Designing a minibinder for a suppressor of fused domain protein

The target was a suppressor of fused domain protein from Gammaproteobacteria.

Target sequence: MSLIQHVENYLGTIDRGWKDHESENNLQIVSFVNCPGETVSTFISLGMSAEVLEMSDSRTVRQEIVFSAYTIFNSNVIVSFLISLCEGILGRGQAVLRGEVIPLSPELAQKIGFEFVYCTIPVFFEDDFCSYNETSPSTVMVWVLPIYRSEADYIYRKGWERFEDLLEEKDPDLCLLGREPVT

Starting binder, 72 residues: MEFSPEFLEFLEEARKRGFPSWEEMSDEEKLELAREYNRKYGRRKFIKDEEGRVVDKNGKPLDPPLRIVQER

Computed backbone of the complex, before any changes:
Amino acid sequence: MSLIQHVENYLGTIDRGWKDHESENNLQIVSFVNCPGETVSTFISLGMSAEVLEMSDSRTVRQEIVFSAYTIFNSNVIVSFLISLCEGILGRGQAVLRGEVIPLSPELAQKIGFEFVYCTIPVFFEDDFCSYNETSPSTVMVWVLPIYRSEADYIYRKGWERFEDLLEEKDPDLCLLGREPVT
Amino acid sequence: MEFSPEFLEFLEEARKRGFPSWEEMSDEEKLELAREYNRKYGRRKFIKDEEGRVVDKNGKPLDPPLRIVQER
């Protein structure tokens, strides 16, 4: 079973695709409508997993990025943001871990309306989606969630586990580009 | 775009409140209703089991084989 088939088993049929022909990794972004729920779209990278990325403890992993937002948001803006983010991750050669905060360049921040992204597990979907084991090492799906500076600062002071507790407690609209910060 | 029967029923109730049909709605109206629907019927995120592990929609711990975990 291919990575595309794996993703489609959990997210449904691909709606659209975007290909970055200038990418060395032949990077693509694909979208799924009404996923995870009505009027929300999810975007998945394809091609990041061609590279083996190092973890801080010297283990290795392959990764693809997951992003979800209301469908009315401009998909070309979202895709441009995701391609730039993926290229930045690949350029550093290090995996992005759950709990990690990535500051965005001013250009990316302008495009998406947030100064940072938070990396975590794709909680909208089933556990079996999160890992594609037909590659060696396995390909893990990483949800990137745009966050504000105040939230990034909270994660630095209190840790990512406390931040995820806060997200559970406050239950913000995580698909809304323009949501209020939780802290 | 194909909507579930549940969402179509929600839109019909919105029409009784004065919203136009989905196709005629402004982007602002569409977002307002989409957010209302997801707040009411959407799954909460980062729900934990009794052992403090974040679970998926079926209650299964989200624990991919090569965890992406910040060690400190």

All the structures and binding effects described here were computed, and none was observed in an experiment.

The first candidate changed the binder's Leu31 to Glu, Arg44 to Lys and Val69 to Ile. Leu31, in the second helix, lay against the target's Tyr70, Ile72 and Leu176. In the binder's loops, Arg44 formed a salt bridge with Asp171 and a hydrogen bond to the Glu168 backbone, while Val69 grazed Trp160. Per the model, these changes probably lowered affinity sharply. No reliable complex emerged, so the starting design remained the parent sequence, the best so far. Pushing a carboxylate into a hydrophobic patch is a plausible cause, though it was not tested alone.

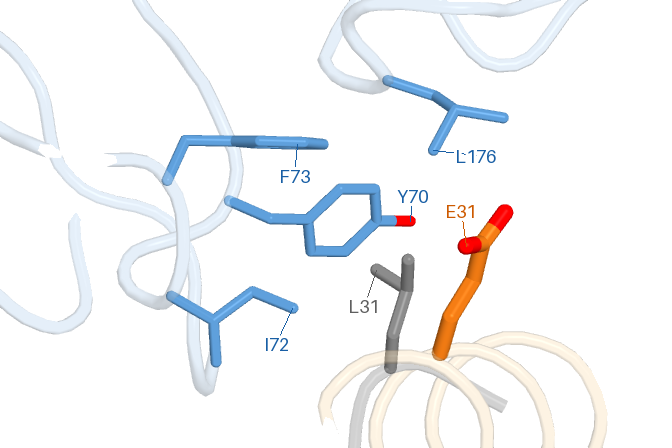
Leu31 to Glu, laid onto the earlier pose by the target's Tyr70, Ile72, Phe73 and Leu176, with the old side chain gray, the new one orange and the target blue. These views use one predicted model apiece and draw its polar contacts as dashes; the text goes by what most predictions agree on, which may be fewer bonds.

The next candidate changed Ile68 to Thr. This loop residue touched the target's Leu97 and made a backbone-to-backbone hydrogen bond with Arg98. With the change, the complex was predicted to be about as stable as before, and the parent sequence stayed. Thr68 only brushed Ser56, Arg59 and Leu97, while the binder's Lys45 gained a salt bridge to Asp171. Apparently the isoleucine was dispensable.

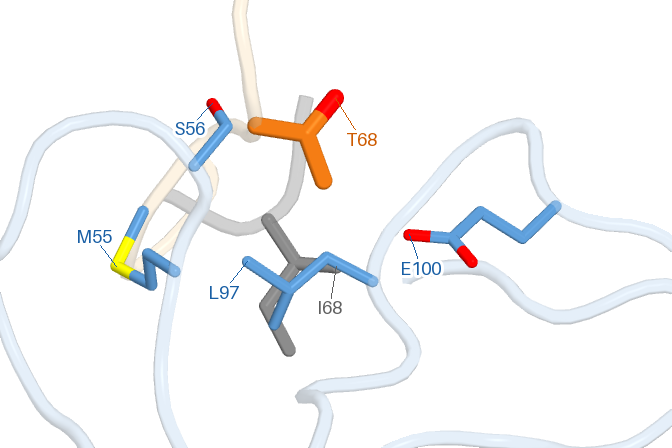
Ile68 to Thr near the target's Met55, Ser56, Leu97 and Glu100, with the old binder laid onto the new pose.

Then came Phe3 to Tyr, in the binder's N-terminal loop, where the ring had only skimmed the target's Asn34, Glu38 and Thr39. Predicted affinity increased relative to the parent sequence, and Tyr3 was carried forward. It settled against Glu38, the binder's Tyr37 gained a hydrogen bond to that same glutamate, and Leu31 reached Phe73. A more polar ring may suit this acidic spot.

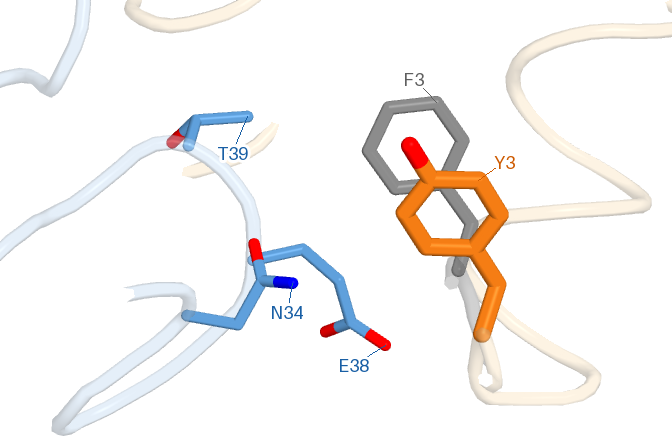
Phe3 to Tyr beside the target's Asn34, Glu38 and Thr39.

Ile68 to Thr was tried again on this background, where the isoleucine still met the target's Leu97 and the Arg98 backbone. The change made essentially no difference to modelled binding and was set aside. Thr68 kept the Leu97 contact without the backbone bond, and the binder's Val54 left Ile121. Threonine branches as isoleucine does, which may be enough here.

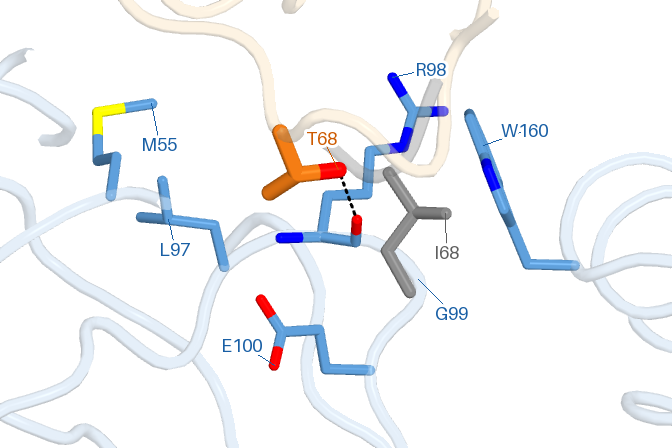
Ile68 to Thr among the target's Met55, Leu97, Arg98, Gly99, Glu100 and Trp160.

The following candidate combined Ile68 to Thr with Leu62 to Ile. Ile68 had the same partners as before, and Leu62, also in a loop, rested on the target's Ile121, Val123 and Asp127. With both changes in place, the binder appeared in the model to outbind the parent sequence, and replaced it. Ile62 held Ile121 and Asp127, Thr68 scarcely reached Leu97, and the binder's Asn58 gained a hydrogen bond to Glu126. Since Thr68 alone had been neutral, Ile62 probably mattered, by itself or in combination. The contacts do not clearly show why.

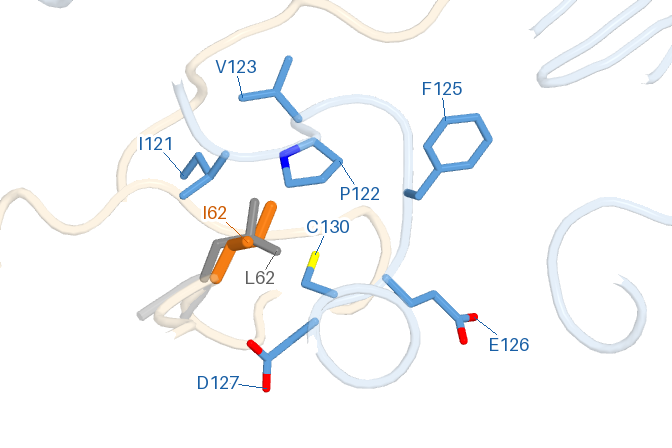
Leu62 to Ile near the target's Ile121, Val123, Glu126 and Asp127.

Further along that loop, Pro65 went to Ala and Arg67 to Met. Pro65 had touched the target's Val140, and Arg67 had sat close to the like charge of Arg98. According to the model, the pair probably left affinity about the same, and neither was kept. Ala65 had no lasting contact, whereas Met67 bonded backbone to backbone with Arg98 and lay against it, Thr120, Ile121, Val140 and Val142. A gain and a loss may have cancelled.

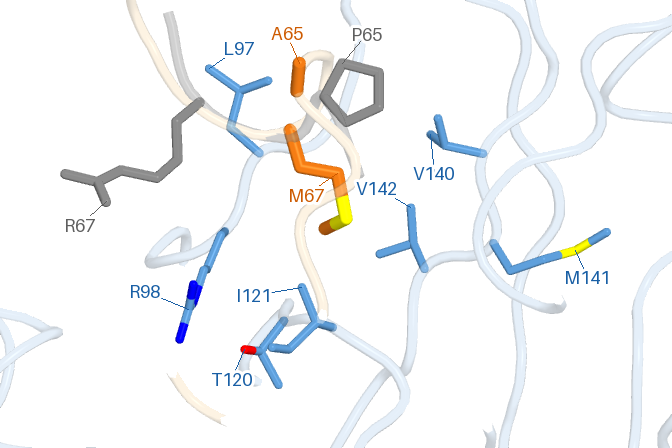
Arg67 to Met and Pro65 to Ala near the target's Arg98, Thr120, Ile121, Val140 and Val142.

Another candidate changed Phe7 to Tyr and Tyr37 to Gly. Phe7, in the first helix, covered the target's Glu38 and Thr39, and Tyr37, in the second, hydrogen-bonded to Glu38. The resulting complex was expected to be far less stable, and the parent sequence stood. The binder could not be placed with any certainty. Glycine removes the bonding side chain and tends to destabilize helices, so it is a likely culprit, although Tyr7 cannot be cleared.

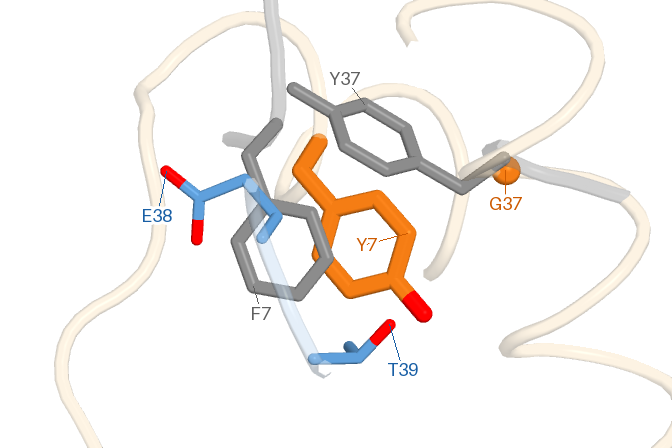
Phe7 to Tyr and Tyr37 to Gly beside the target's Glu38 and Thr39.

Next, Tyr3 went to Trp, Arg35 to Gln and Arg67 to Gln. Tyr3 lay against the target's Glu38. Arg35, in the second helix, touched Tyr70 and Leu176 and formed a salt bridge with Asp173, while Arg67 still faced Arg98. Computed affinity rose, and all three changes entered the parent sequence. Trp3 stayed on Glu38, and Gln35 kept Tyr70 and Leu176 without the salt bridge. Gln67 touched Met55, Asp57 and Leu97, and hydrogen-bonded to Ser56 and the Arg98 backbone. Elsewhere, the binder's Asn38 switched its hydrogen bond from Tyr70 to Thr39, and Arg43 moved from Val123 to Asp171. Trading charge repulsion for hydrogen bonds at position 67 is an attractive explanation, but no single change can be credited.

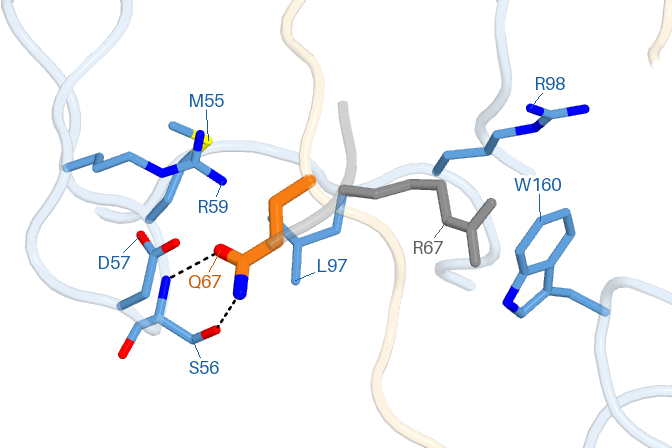
Arg67 to Gln among the target's Met55, Ser56, Asp57, Leu97 and Arg98.

Pro64 to Leu altered a loop residue that sat on the target's Ile121, Cys130 and Val140. It made predicted binding neither stronger nor weaker and was not retained. Leu64 kept Ile121 and Cys130 but lost Val140. The binder's Arg43 gave up its salt bridge to Asp171, while Arg44 gained one to Glu168. Another nonpolar side chain seemed able to stand in for the proline.

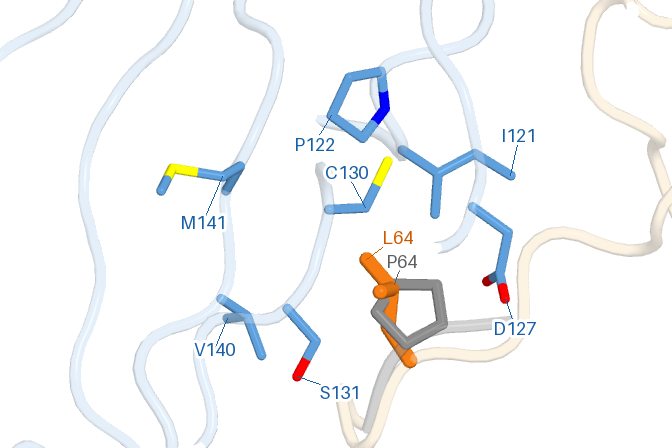
Pro64 to Leu near the target's Ile121, Cys130 and Val140.

The next candidate carried Arg43 to Gln and Glu71 to Asp, both in loops. Arg43 had touched the target's Asp173 and held Asp171 through a salt bridge and a bond to its backbone. Glu71 had been near the like charge of Glu161. So changed, the binder appeared to match the parent sequence in the model, and did not displace it. Gln43 just reached Phe124, and Asp71 just reached Ser56. The binder's Arg44 took up a salt bridge with Asp171, which suggests that neighboring basic residues can cover for one another.

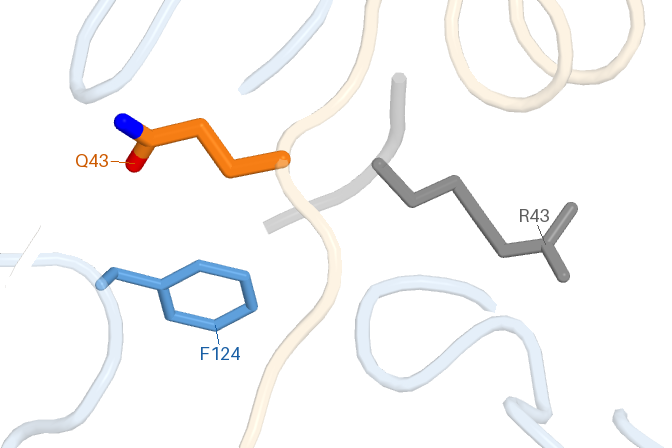
Arg43 to Gln by the target's Phe124, with the old binder laid onto the new pose.

Arg43 to Lys was then paired with Ile62 to Lys. Arg43 again started from the target's Asp171 and Asp173, and Ile62 from Ile121, Val123, Asp127 and Cys130. The model indicated that affinity probably fell steeply, and both changes were dropped. Lys43 found no stable partner. Lys62 lost Cys130, although it gained a salt bridge to Asp127 and a hydrogen bond to the Phe125 backbone. Because losing Arg43 had just been tolerated, suspicion falls on Lys62. Its new bonds may not have repaid the cost of putting a charge into a largely hydrophobic site.

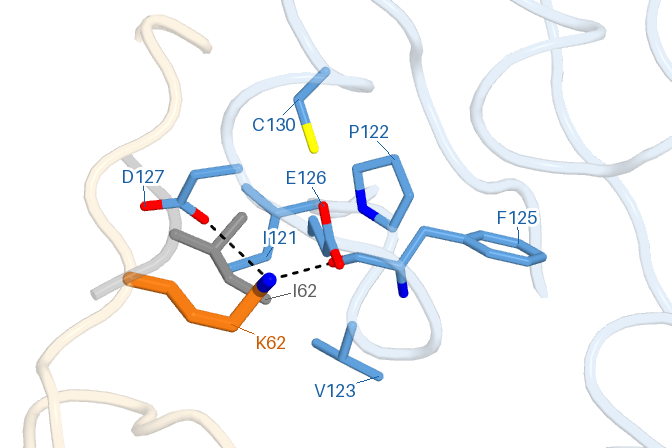
Ile62 to Lys among the target's Ile121, Val123, Phe125, Asp127 and Cys130.

Lys48 to Arg involved a loop residue that formed a salt bridge with the target's Asp165 and both touched and hydrogen-bonded to Glu168. With arginine there, the complex was computed to be about equally stable, so the lysine stayed. Arg48 made salt bridges to Asp165 and Glu168, and the binder's Arg44 replaced Arg43 at Asp171. Either positive side chain seemed to suit this acidic helix.

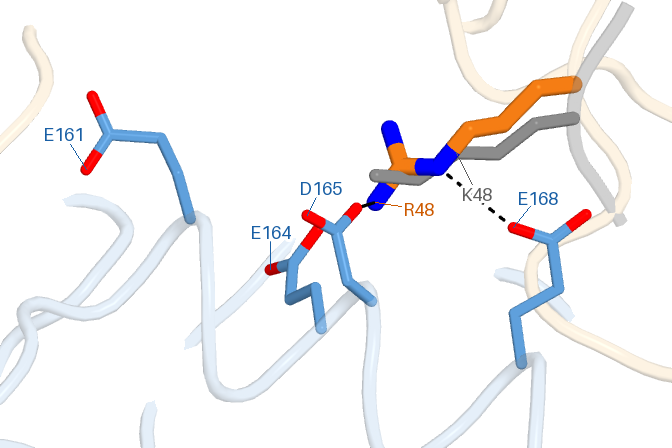
Lys48 to Arg facing the target's Glu161, Glu164, Asp165 and Glu168.

Back in the second helix, Leu31 went to Phe and Asn38 to Leu. Leu31 had nestled among the target's Tyr70, Ile72, Phe73 and Leu176, and Asn38 had hydrogen-bonded to Thr39. Predicted affinity decreased greatly, leaving the parent sequence in place. The model offered no dependable arrangement of the two proteins. The ring may have been too bulky for that patch, and leucine cannot supply the asparagine's hydrogen bond, so either could be responsible.

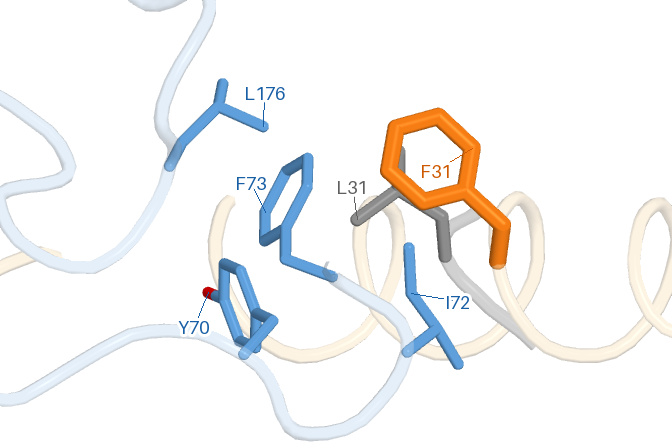
Leu31 to Phe, laid onto the earlier pose by the target's Tyr70, Ile72, Phe73 and Leu176.

Another candidate changed Phe46 to Arg, Lys48 to Leu and Gln67 to Arg. Phe46 reached from a loop into a pocket lined by the target's Val123, Trp143, Glu164, Leu167, Glu168 and Leu174. Lys48 held Asp165 and Glu168, and Gln67 bonded to Ser56 and Arg98. Together the changes made modelled binding much weaker, and they were discarded. The binder shifted, neither new arginine kept a lasting contact, and Leu48 merely grazed Arg98. Emptying the pocket, removing a salt bridge and restoring a positive charge at position 67 could each have contributed.

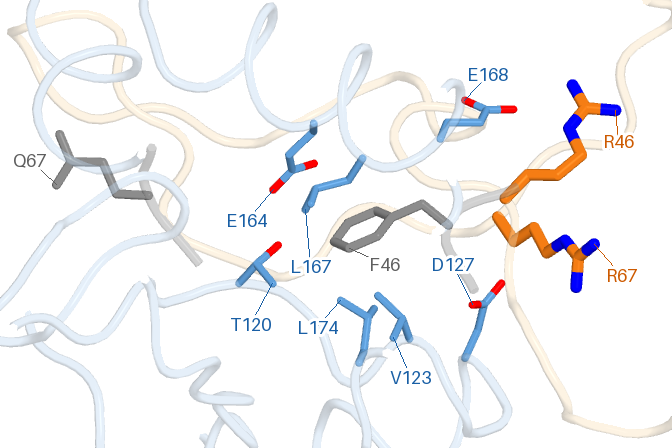
Phe46 to Arg and Gln67 to Arg, with target residues including Val123, Glu164, Leu167, Glu168 and Leu174.

Tyr37 to Arg came with Lys48 to Ser, replacing the binder's partners for Glu38 and for Asp165 and Glu168, respectively. This binder appeared, in the prediction, to fall far short of the parent sequence, which was kept. No trustworthy complex was found. Serine is short and uncharged, so it probably could not engage the acidic helix, and arginine may have been a poor substitute for the ring despite the nearby glutamate.

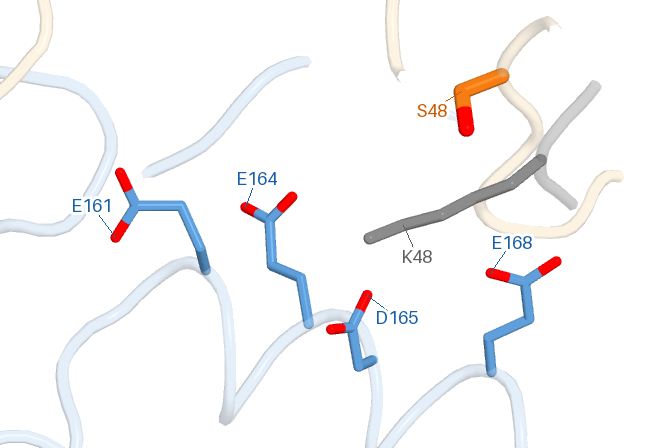
Lys48 to Ser facing the target's Glu161, Glu164, Asp165 and Glu168.

The next changes were Tyr37 to Ile, Phe46 to Tyr and Val69 to Tyr. Tyr37 bonded to the target's Glu38, and Phe46 filled the pocket by Trp143. Val69 now lay along Leu97, Gly99 and Glu100, its backbone bonded to Arg98 and Trp160. Per the model, the combination probably cut affinity severely, and it was not adopted. The binder's position could not be resolved. A lost hydrogen bond at position 37, a buried hydroxyl at 46 and crowding at 69 are all possible causes.

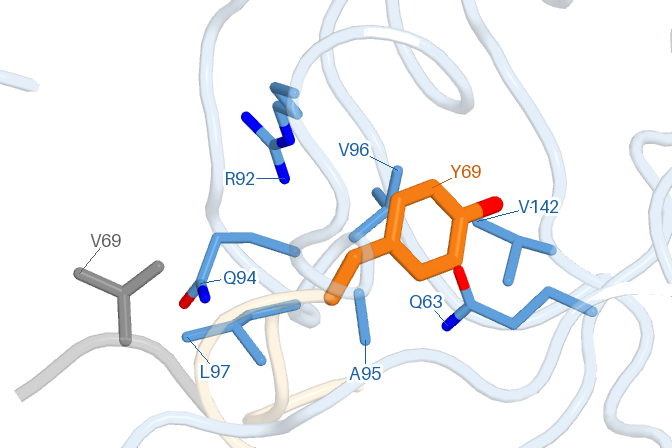
Val69 to Tyr, laid onto the earlier pose near the target's Gln63, Val96, Leu97 and Val142.

Tyr37 to Ala, Phe46 to Ala and Asp56 to Trp were also tried together. Tyr37 and Phe46 had those same partners, and the binder's loop residue Asp56 touched Glu126 and hydrogen-bonded to the Asp127 backbone. The complex was predicted to be far less stable, and the parent sequence held. The binder moved, with Ala37 out of steady contact, Ala46 hardly reaching Val123 and Trp56 only brushing Ile121. Stripping away both aromatic side chains probably removed anchors that the tryptophan could not replace.

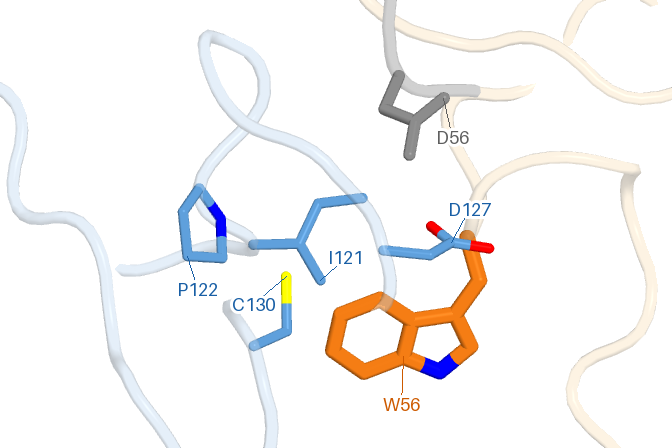
Asp56 to Trp near the target's Ile121, Pro122, Asp127 and Cys130, with the old binder laid onto the new pose.

The best design overall therefore differed from the start by Phe3 to Trp, Arg35 to Gln, Leu62 to Ile, Arg67 to Gln and Ile68 to Thr. Its predicted binding was far better than the starting binder's, and its interface was modelled with confidence.

Final binder: MEWSPEFLEFLEEARKRGFPSWEEMSDEEKLELAQEYNRKYGRRKFIKDEEGRVVDKNGKPIDPPLQTVQER

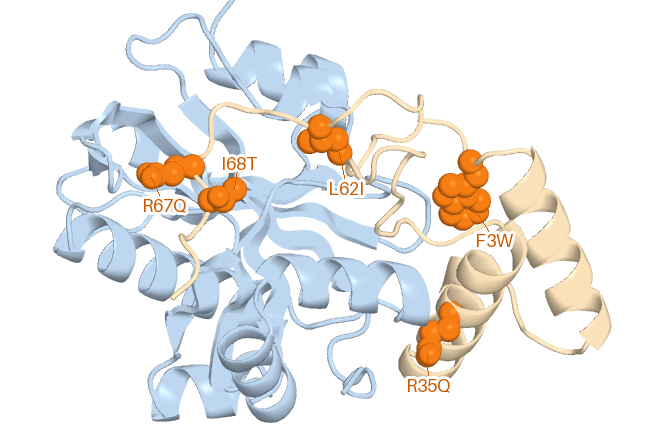
The whole final complex, with the target pale blue, the binder pale orange and the side chains that differ from the start shown as orange spheres.

For this target, the predictions favor a binder with well-fitted hydrophobic anchors: Leu31 on the target's Tyr70 and Ile72 patch, Phe46 in the pocket by Trp143 and Leu167, and Ile62 against Ile121 and Val123. Around the target's Glu38 and Thr39, they favor aromatic rings at binder positions 3, 7 and 37, with Tyr37 and Asn38 supplying hydrogen bonds. Lysine or arginine at position 48 suits Asp165 and Glu168, and a basic residue among positions 43 to 45 suits Asp171. Near the target's Arg98, they favor a neutral, polar Gln67 and a small Val69, both bonding through the backbone, while positions 64 and 68 tolerated the substitutions tried.

The predictions argue against placing a charge on a hydrophobic anchor, enlarging or shrinking one, replacing Tyr37, or removing the positive charge at position 48. Those warnings all come from candidates with several changes, so the blame on any one residue remains an inference.